# Side-chain substitutions in a minibinder against an Agaricales ACB domain

The starting design was a 71-residue minibinder in which two helices and their connecting loop lay against an ACB domain-containing protein from Agaricales. All structures and effects described here are computational predictions, and none has been measured in an experiment.

Target sequence: MRPFSSREFYIPRQSSSAIMSEAKFNKAVEIIQSLPKDGPVKPSQEDQLFFYARYKQATIGDVNTTRPGMLDFTGKAKWDAWASVKGTSKEDAYKQYVERLIEILKAAGDEASKKHIEEIEAA

Starting design: PEEEEEEEDIDYIIELIIQIREVIRRIRNDIRELKNPDPEDGPILRDLIIESIIFNLKILKELLEELKEAQ

A model of the two together, with the target as the first chain:
């Protein structure tokens, strides 16, 4: 008889990547906020809208406003980007944000960018 | 014929003024957003807004030159 041999309570696969994704996302936001204007990392307009959409999706969720009118060019661009990710989970939005930033940092390849990648990966 | 041509010139001038007012409204809205950024939008959009302003300032300049020549 083995009354206390059952030490292990195993819960099938836990997604610890959700917790890591949020921490990495927060670091990525911090890095983007700190990017020097005259540095080698210059996200395109398309990249900026990519980051905006995932930021809104991760922090608020699905688009919850009406599309702005024809006169609001910037507002329409923002709304369209956010609407395009409707249904994306918070976890996936975190991952997509982080992955795109790492991709941009790798392409720049300078020492500051390599350091930022390490910061994201350690978060 | 001359009255008809003059009316068409006035209609064109009015259309230019409408377009100029719309472009100015777009620029003003972008400037307001730079001054009062929505913290819920995250950090990156400043450059997008600045590029929009620069683009619309070029359009405004062209419209103002066209209005000057139409008068």
């Amino acid at each position: 008889m083995r009354p206390f041999s059952s030490r292990e309570f195993y819960i099938p696969r836990q997604s610890s990547s959700a917790i890591m994704s949020e921490a990495k996302f927060n670091k990525a936001v911090e890095i983007i906020q700190s990017l020097p204007k005259d540095g080698p990392v210059k996200p395109s307009q398309e990249d900026q809208l990519f980051f905006y959409a995932r930021y809104k999706q991760a922090t608020i969720g699905d688009v919850n406003t009406t599309r702005p009118g024809m006169l609001d060019f910037t507002g329409k661009a923002k709304w369209d980007a956010w609407a395009s990710v409707k249904g994306t989970s918070k976890e996936d939005a975190y991952k997509q944000y982080v992955e795109r930033l790492i991709e941009i940092l790798k392409a720049a390849g300078d020492e500051a960018s390599k350091k930022h990648i390490e910061e994201i990966e350690a978060a | 014929p001359e009255e008809e041509e003059e009316e068409e010139d006035i209609d064109y001038i009015i259309e230019l003024i409408i377009q100029i007012r719309e472009v100015i409204r777009r620029i003003r809205n972008d400037i307001r957003e730079l001054k009062n950024p929505d913290p819920e939008d995250g950090p990156i959009l400043r450059d997008l807004i600045i590029e929009s302003i620069i683009f619309n300032l070029k359009i405004l300049k062209e419209l103002l030159e066209e209005l000057k020549e139409a008068q």

The binder's loop supplied much of the interface. Its P43, I44 and L45 rested on a surface that included target I32, F51, Y52 and Y55, while its D41 formed salt bridges with target K56 and K78. The first helix ran past target L71, T74 and K78, and the second met target Q45, Q48, L49, F73 and T74.

## D9T

Binder D9, in the first helix, had no persistent contact with the target. The predicted effect of D9T on binding had no clear direction. Threonine made no lasting contact either, which probably explains why removing the charge mattered little. The starting design remained the current lead.

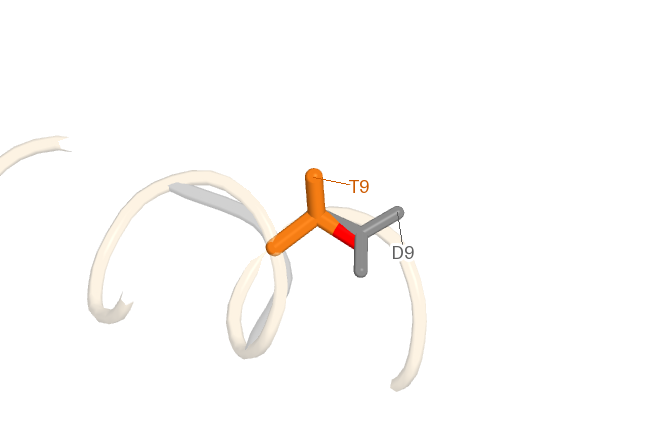
D9T, with the old binder laid onto the new pose, the old side chain in gray and the new in orange; target residues, blue in other close-ups, are too distant to appear. These views use one predicted model apiece and draw its polar contacts as dashes; the discussion ignores those that don't recur across predictions.

## P43M

Binder P43, in the loop, lay against target V29, I32, Q33 and Y55. Predicted binding improved after P43M, and the variant became the current lead. Methionine kept the contact with target I32 and reached target P43, Q48 and F51, suggesting that a flexible hydrophobic side chain filled this pocket better than the proline ring.

The surrounding interface also shifted. The backbone of binder R46 gained a hydrogen bond to target Q48, and binder D47 met target Q45. Losses included the salt bridge from binder D41 to target K56.

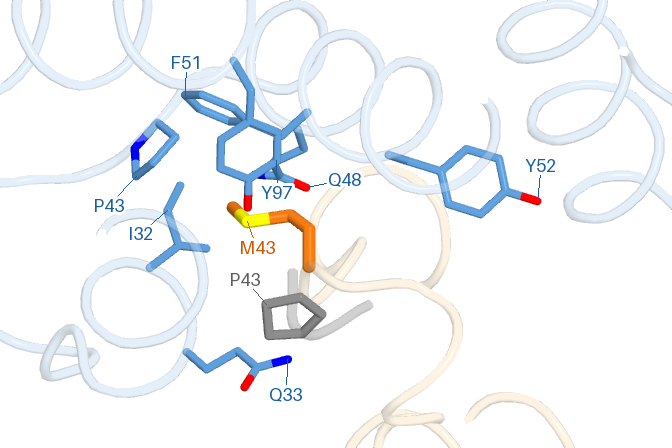
P43M among target I32, Q33, P43, Q48, F51, Y52 and Y97.

## E33W

Binder E33, in the first helix, formed a salt bridge with target K78. Relative to the current lead, E33W made the modelled interaction weaker, and it was not kept. Tryptophan found no stable partner on the target. A bulky aromatic ring may be poorly suited to this polar edge of the interface, so the lost salt bridge need not have been the cause.

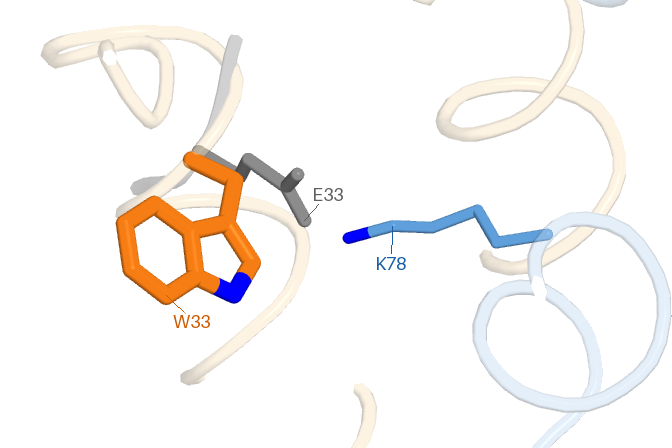
E33W shown with target K78.

## L48V

In the current lead, binder L48 in the second helix touched target F73, T74 and A77. With L48V, the direction of predicted binding was upward, and the substitution was carried forward alongside P43M. Valine sat against target Q45, L49 and T74. Binder D30 and S52 regained hydrogen bonds to target T74, and binder R26 met target L71. The shorter side chain may have let both helices settle more closely around this part of the target.

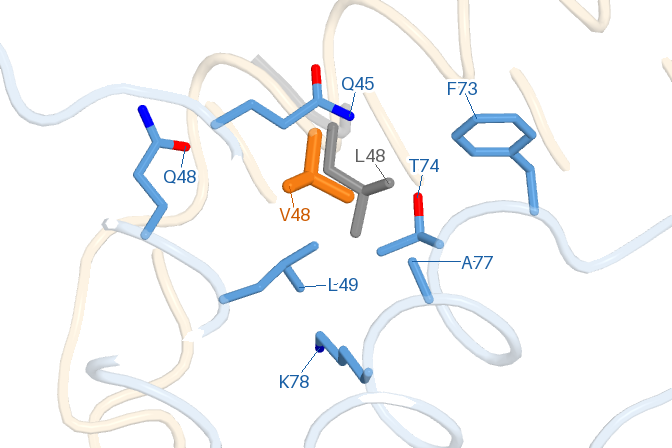
L48V with target Q45, Q48, L49, F73, T74, A77 and K78.

## G42Q

Binder G42, in the loop, made a backbone hydrogen bond to target Y97. Computed binding deteriorated sharply after G42Q, and the variant was set aside. It could not be placed reliably on the target, so no new contacts could be assigned. Glycine fits tight spaces and allows backbone angles that other residues disfavor, and the loop may have depended on either property.

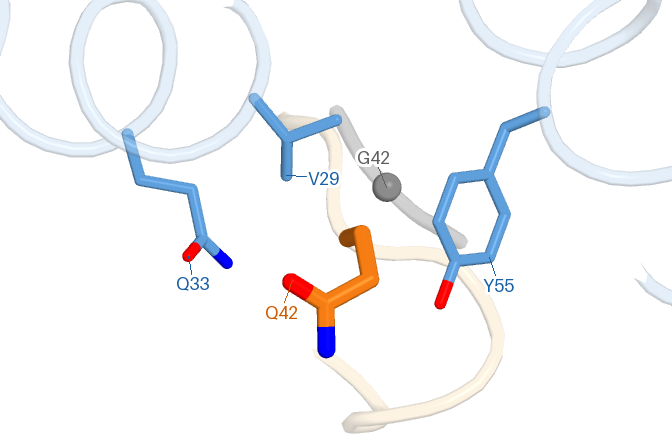
G42Q shown with target V29, Q33 and Y55.

## M43N

Binder M43 occupied the pocket lined by target I32, P43, Q48 and F51. Compared with the current lead, M43N made the predicted interaction far weaker, and methionine was retained. Asparagine touched only target Q33. The backbone of binder G42 switched its hydrogen bond from target Y97 to Q33, and binder I44 moved against target I32 and Q48. A polar amide is costly to bury among nonpolar groups, which probably kept it out of the pocket and displaced the loop.

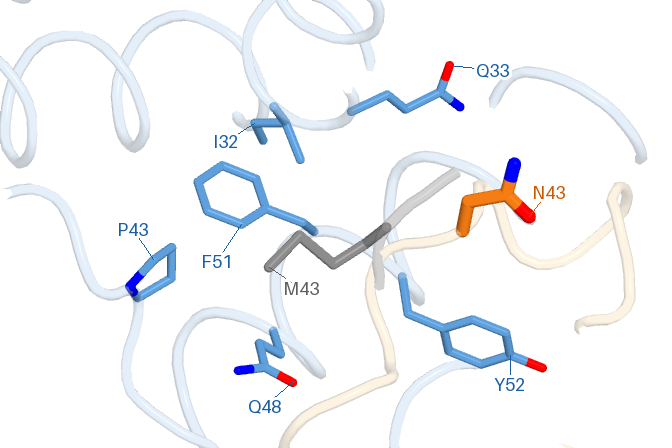
M43N with target I32, Q33, P43, Q48, F51 and Y52.

## D41K

Binder D41, in the loop, rested on target Y52 and paired with the positive charge of target K78. For D41K, the direction of predicted binding was steeply downward, and the current lead was unchanged. No dependable bound arrangement emerged. The charge reversal would have put one lysine beside another, plausibly turning an attraction into a repulsion.

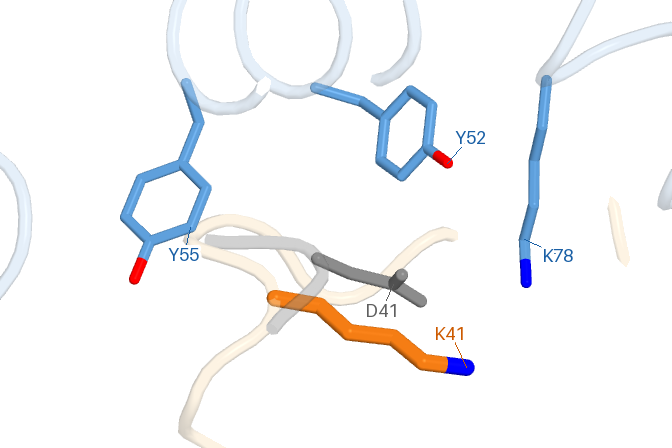
D41K shown with target Y52, Y55 and K78.

## E33R

Binder E33 still formed its salt bridge from the first helix to target K78. Modelled binding remained comparable after E33R, which was not adopted. Arginine only grazed target D72 and T74. The salt bridge therefore appeared dispensable, and the earlier penalty for tryptophan more likely reflected its bulk or hydrophobicity. Although binder E33 and D41 shared the same target lysine, they differed greatly in their tolerance of a positive charge.

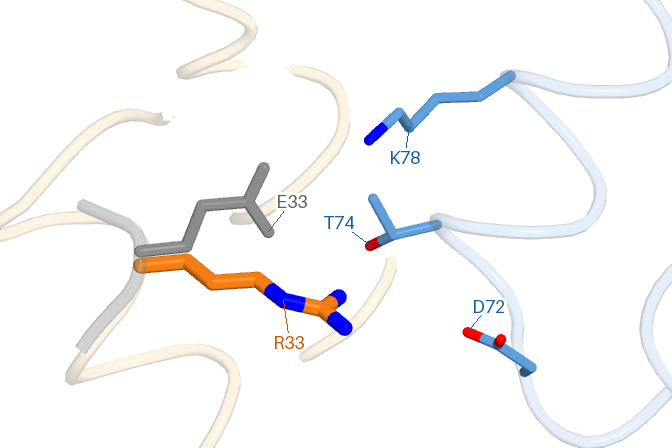
E33R with target D72, T74 and K78.

## G42D

Binder G42 linked the loop backbone to target Y97 through a hydrogen bond. Against the current lead, G42D made the computed interaction much weaker, and glycine stayed. Aspartate lay against target Y55, with its backbone bonded to target Q33 instead.

Further along the binder, M43 lost target P43, L45 lost target L49, and R46 lost its backbone hydrogen bond to target Q48. A restored salt bridge from binder D41 to target K56 did not compensate. Together with G42Q, this suggested that a side chain here, charged or neutral, disturbs the seating of the loop.

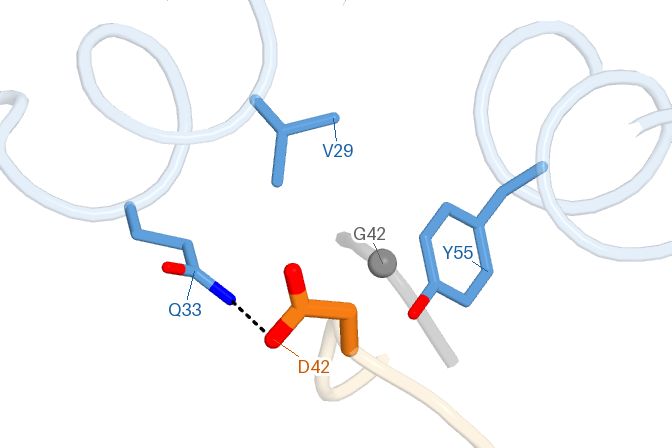
G42D with target V29, Q33 and Y55.

## L45R

Binder L45, at the end of the loop, nestled among target Q48, L49, Y52 and K78. L45R sent predicted binding sharply downward and was discarded. The variant's position on the target was too uncertain for contacts to be read. Arginine probably fitted poorly because it brought a long, charged group into a site suited to nonpolar packing, next to the like charge of target K78.

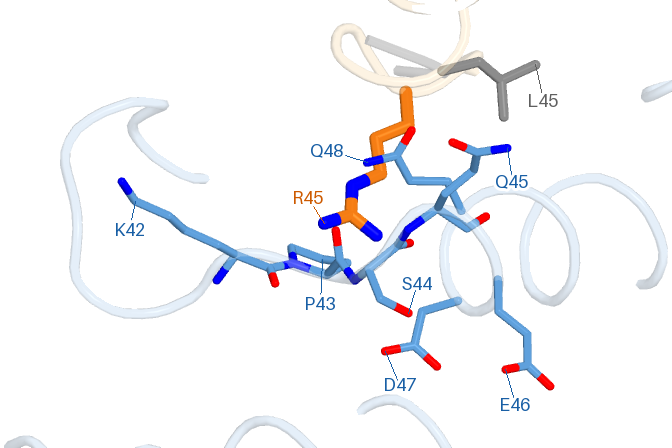
L45R, with the variant laid onto the earlier design's pose, shown with target K42 through Q48.

## E40Q

Binder E40, in the loop, made only marginal contact with target Y55 and K56. After E40Q, expected binding stayed about the same, and the current lead stood. Glutamine brushed the same residues just as lightly, so the negative charge seemed to contribute little despite the nearby lysine.

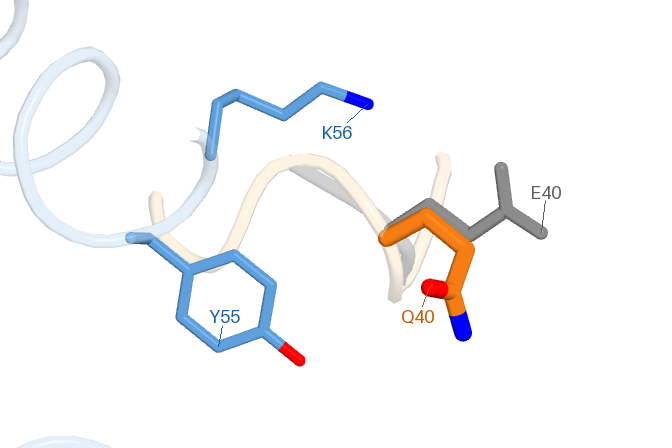
E40Q with target Y55 and K56.

## R26V

Binder R26, in the first helix, lay against target loop residues L71 and D72. Relative to the current lead, R26V made the predicted interaction neither stronger nor weaker, and arginine was kept. Valine preserved only the contact with target L71. Binder N56 gained a hydrogen bond to the backbone of that leucine, while binder F55 lost contact with target F73. These gains and losses may have roughly cancelled.

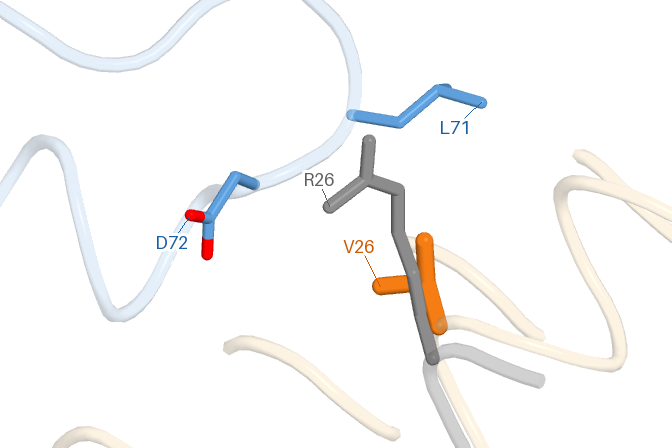
R26V with target L71 and D72.

## F55R

Binder F55, in the second helix, leaned on target F73. With F55R, predicted binding moved strongly upward, and the current lead became P43M/L48V/F55R. Arginine still lay against target F73, and the new contacts arose elsewhere. Binder V23 met target L71, binder R26 formed a salt bridge with target D72, and binder S52 bonded to the backbone of target T74. Binder L45 lost its contact with target L49.

Arginine can rest on an aromatic ring while keeping its charge exposed to water, which may have helped both helices sit better here. The contacts at position 55 alone did not explain the size of the gain.

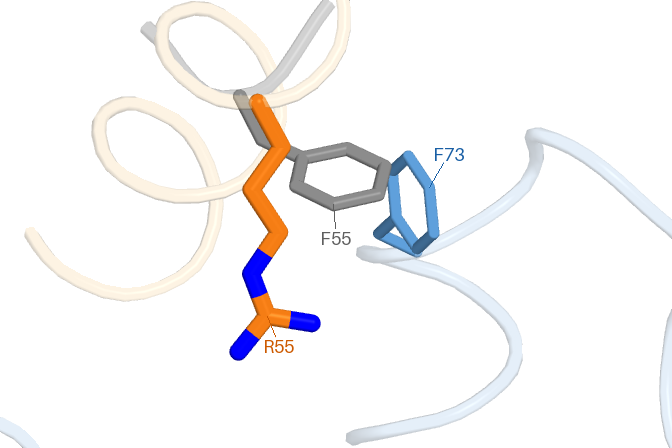
F55R with target F73.

## M43V

In the loop, binder M43 remained in contact with target I32, P43, Q48 and F51. Computed binding was comparable after M43V, so methionine stayed in the current lead. Valine touched target I32, Q48, F51 and Y52, and the backbone of binder V48 gained a hydrogen bond to target Q48. Considered with asparagine and proline, this suggested that the pocket favored a hydrophobic residue free of proline's ring constraint, without requiring methionine's length.

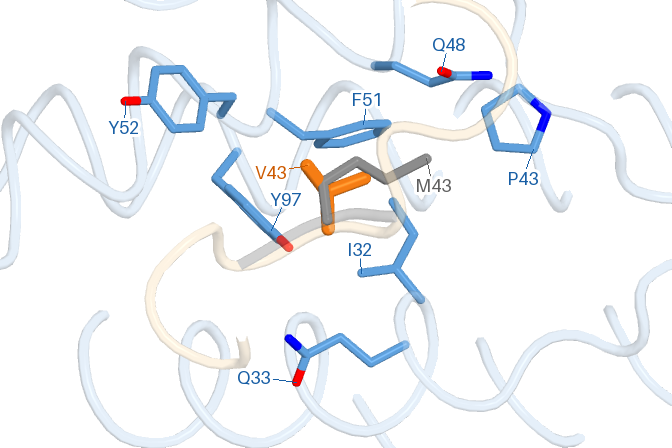
M43V among target I32, Q33, P43, Q48, F51, Y52 and Y97.

## E51A

Binder E51, in the second helix, only skimmed target Q45 in the current lead. E51A left the modelled interaction neither stronger nor weaker and was not carried forward. Alanine made similarly faint contact with target Q45, implying that the glutamate side chain had added little.

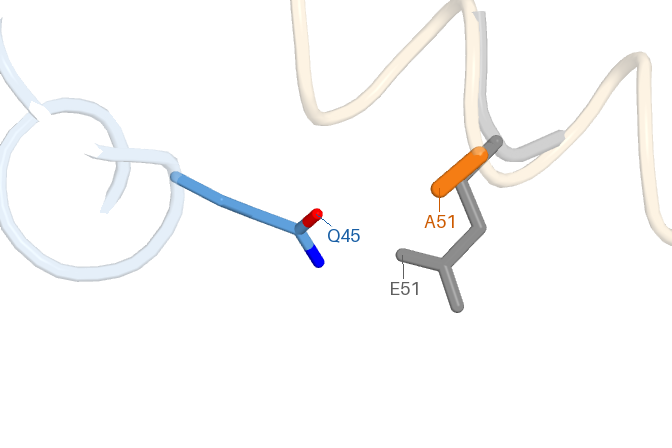
E51A with target Q45.

## L45K

Binder L45 now sat against target Q48, Y52 and K78. The predicted change in binding with L45K was large and downward, and leucine was retained. Lysine made only a backbone hydrogen bond to target Q48, while binder I44 shifted onto target L49 and Y52. Binder G42 lost its bond to target Y97, and binder M43 lost target P43 and Q48. As with arginine, a positive charge was probably unwelcome in the leucine site, and here the loop appeared to rearrange in response.

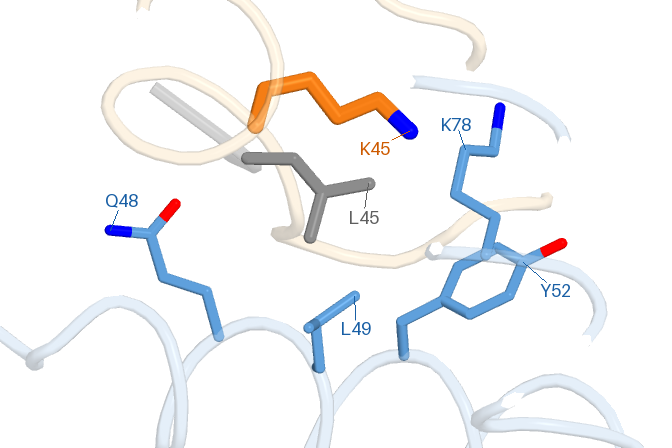
L45K with target Q48, L49, Y52 and K78.

## The P43M/L48V/F55R design

The best design overall carried P43M/L48V/F55R. It was predicted to bind far better than the starting design, and its interface was modelled with confidence.

Final design: PEEEEEEEDIDYIIELIIQIREVIRRIRNDIRELKNPDPEDGMILRDVIIESIIRNLKILKELLEELKEAQ

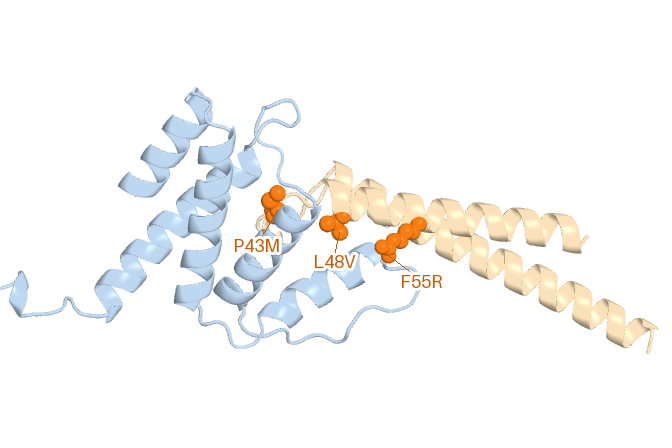
The whole final complex, with the target in pale blue, the binder in pale orange and the P43M/L48V/F55R side chains as orange spheres.

The predictions favored a binder anchored by its loop. This meant aspartate at position 41 beside target K78, glycine at 42 with its backbone bonded to target Y97, methionine or valine at 43 against target I32 and F51, and leucine at 45 against target Y52. On the binder's second helix, they favored the compact valine over leucine at 48, near target L49, and arginine over phenylalanine at 55, against target F73.

Binder positions 9, 26, 40 and 51 tolerated the substitutions tried, and position 33 accepted arginine but fared worse with tryptophan. The predictions weighed most heavily against a positive charge at binder position 41 or 45, a side chain at 42, and a small polar residue at 43.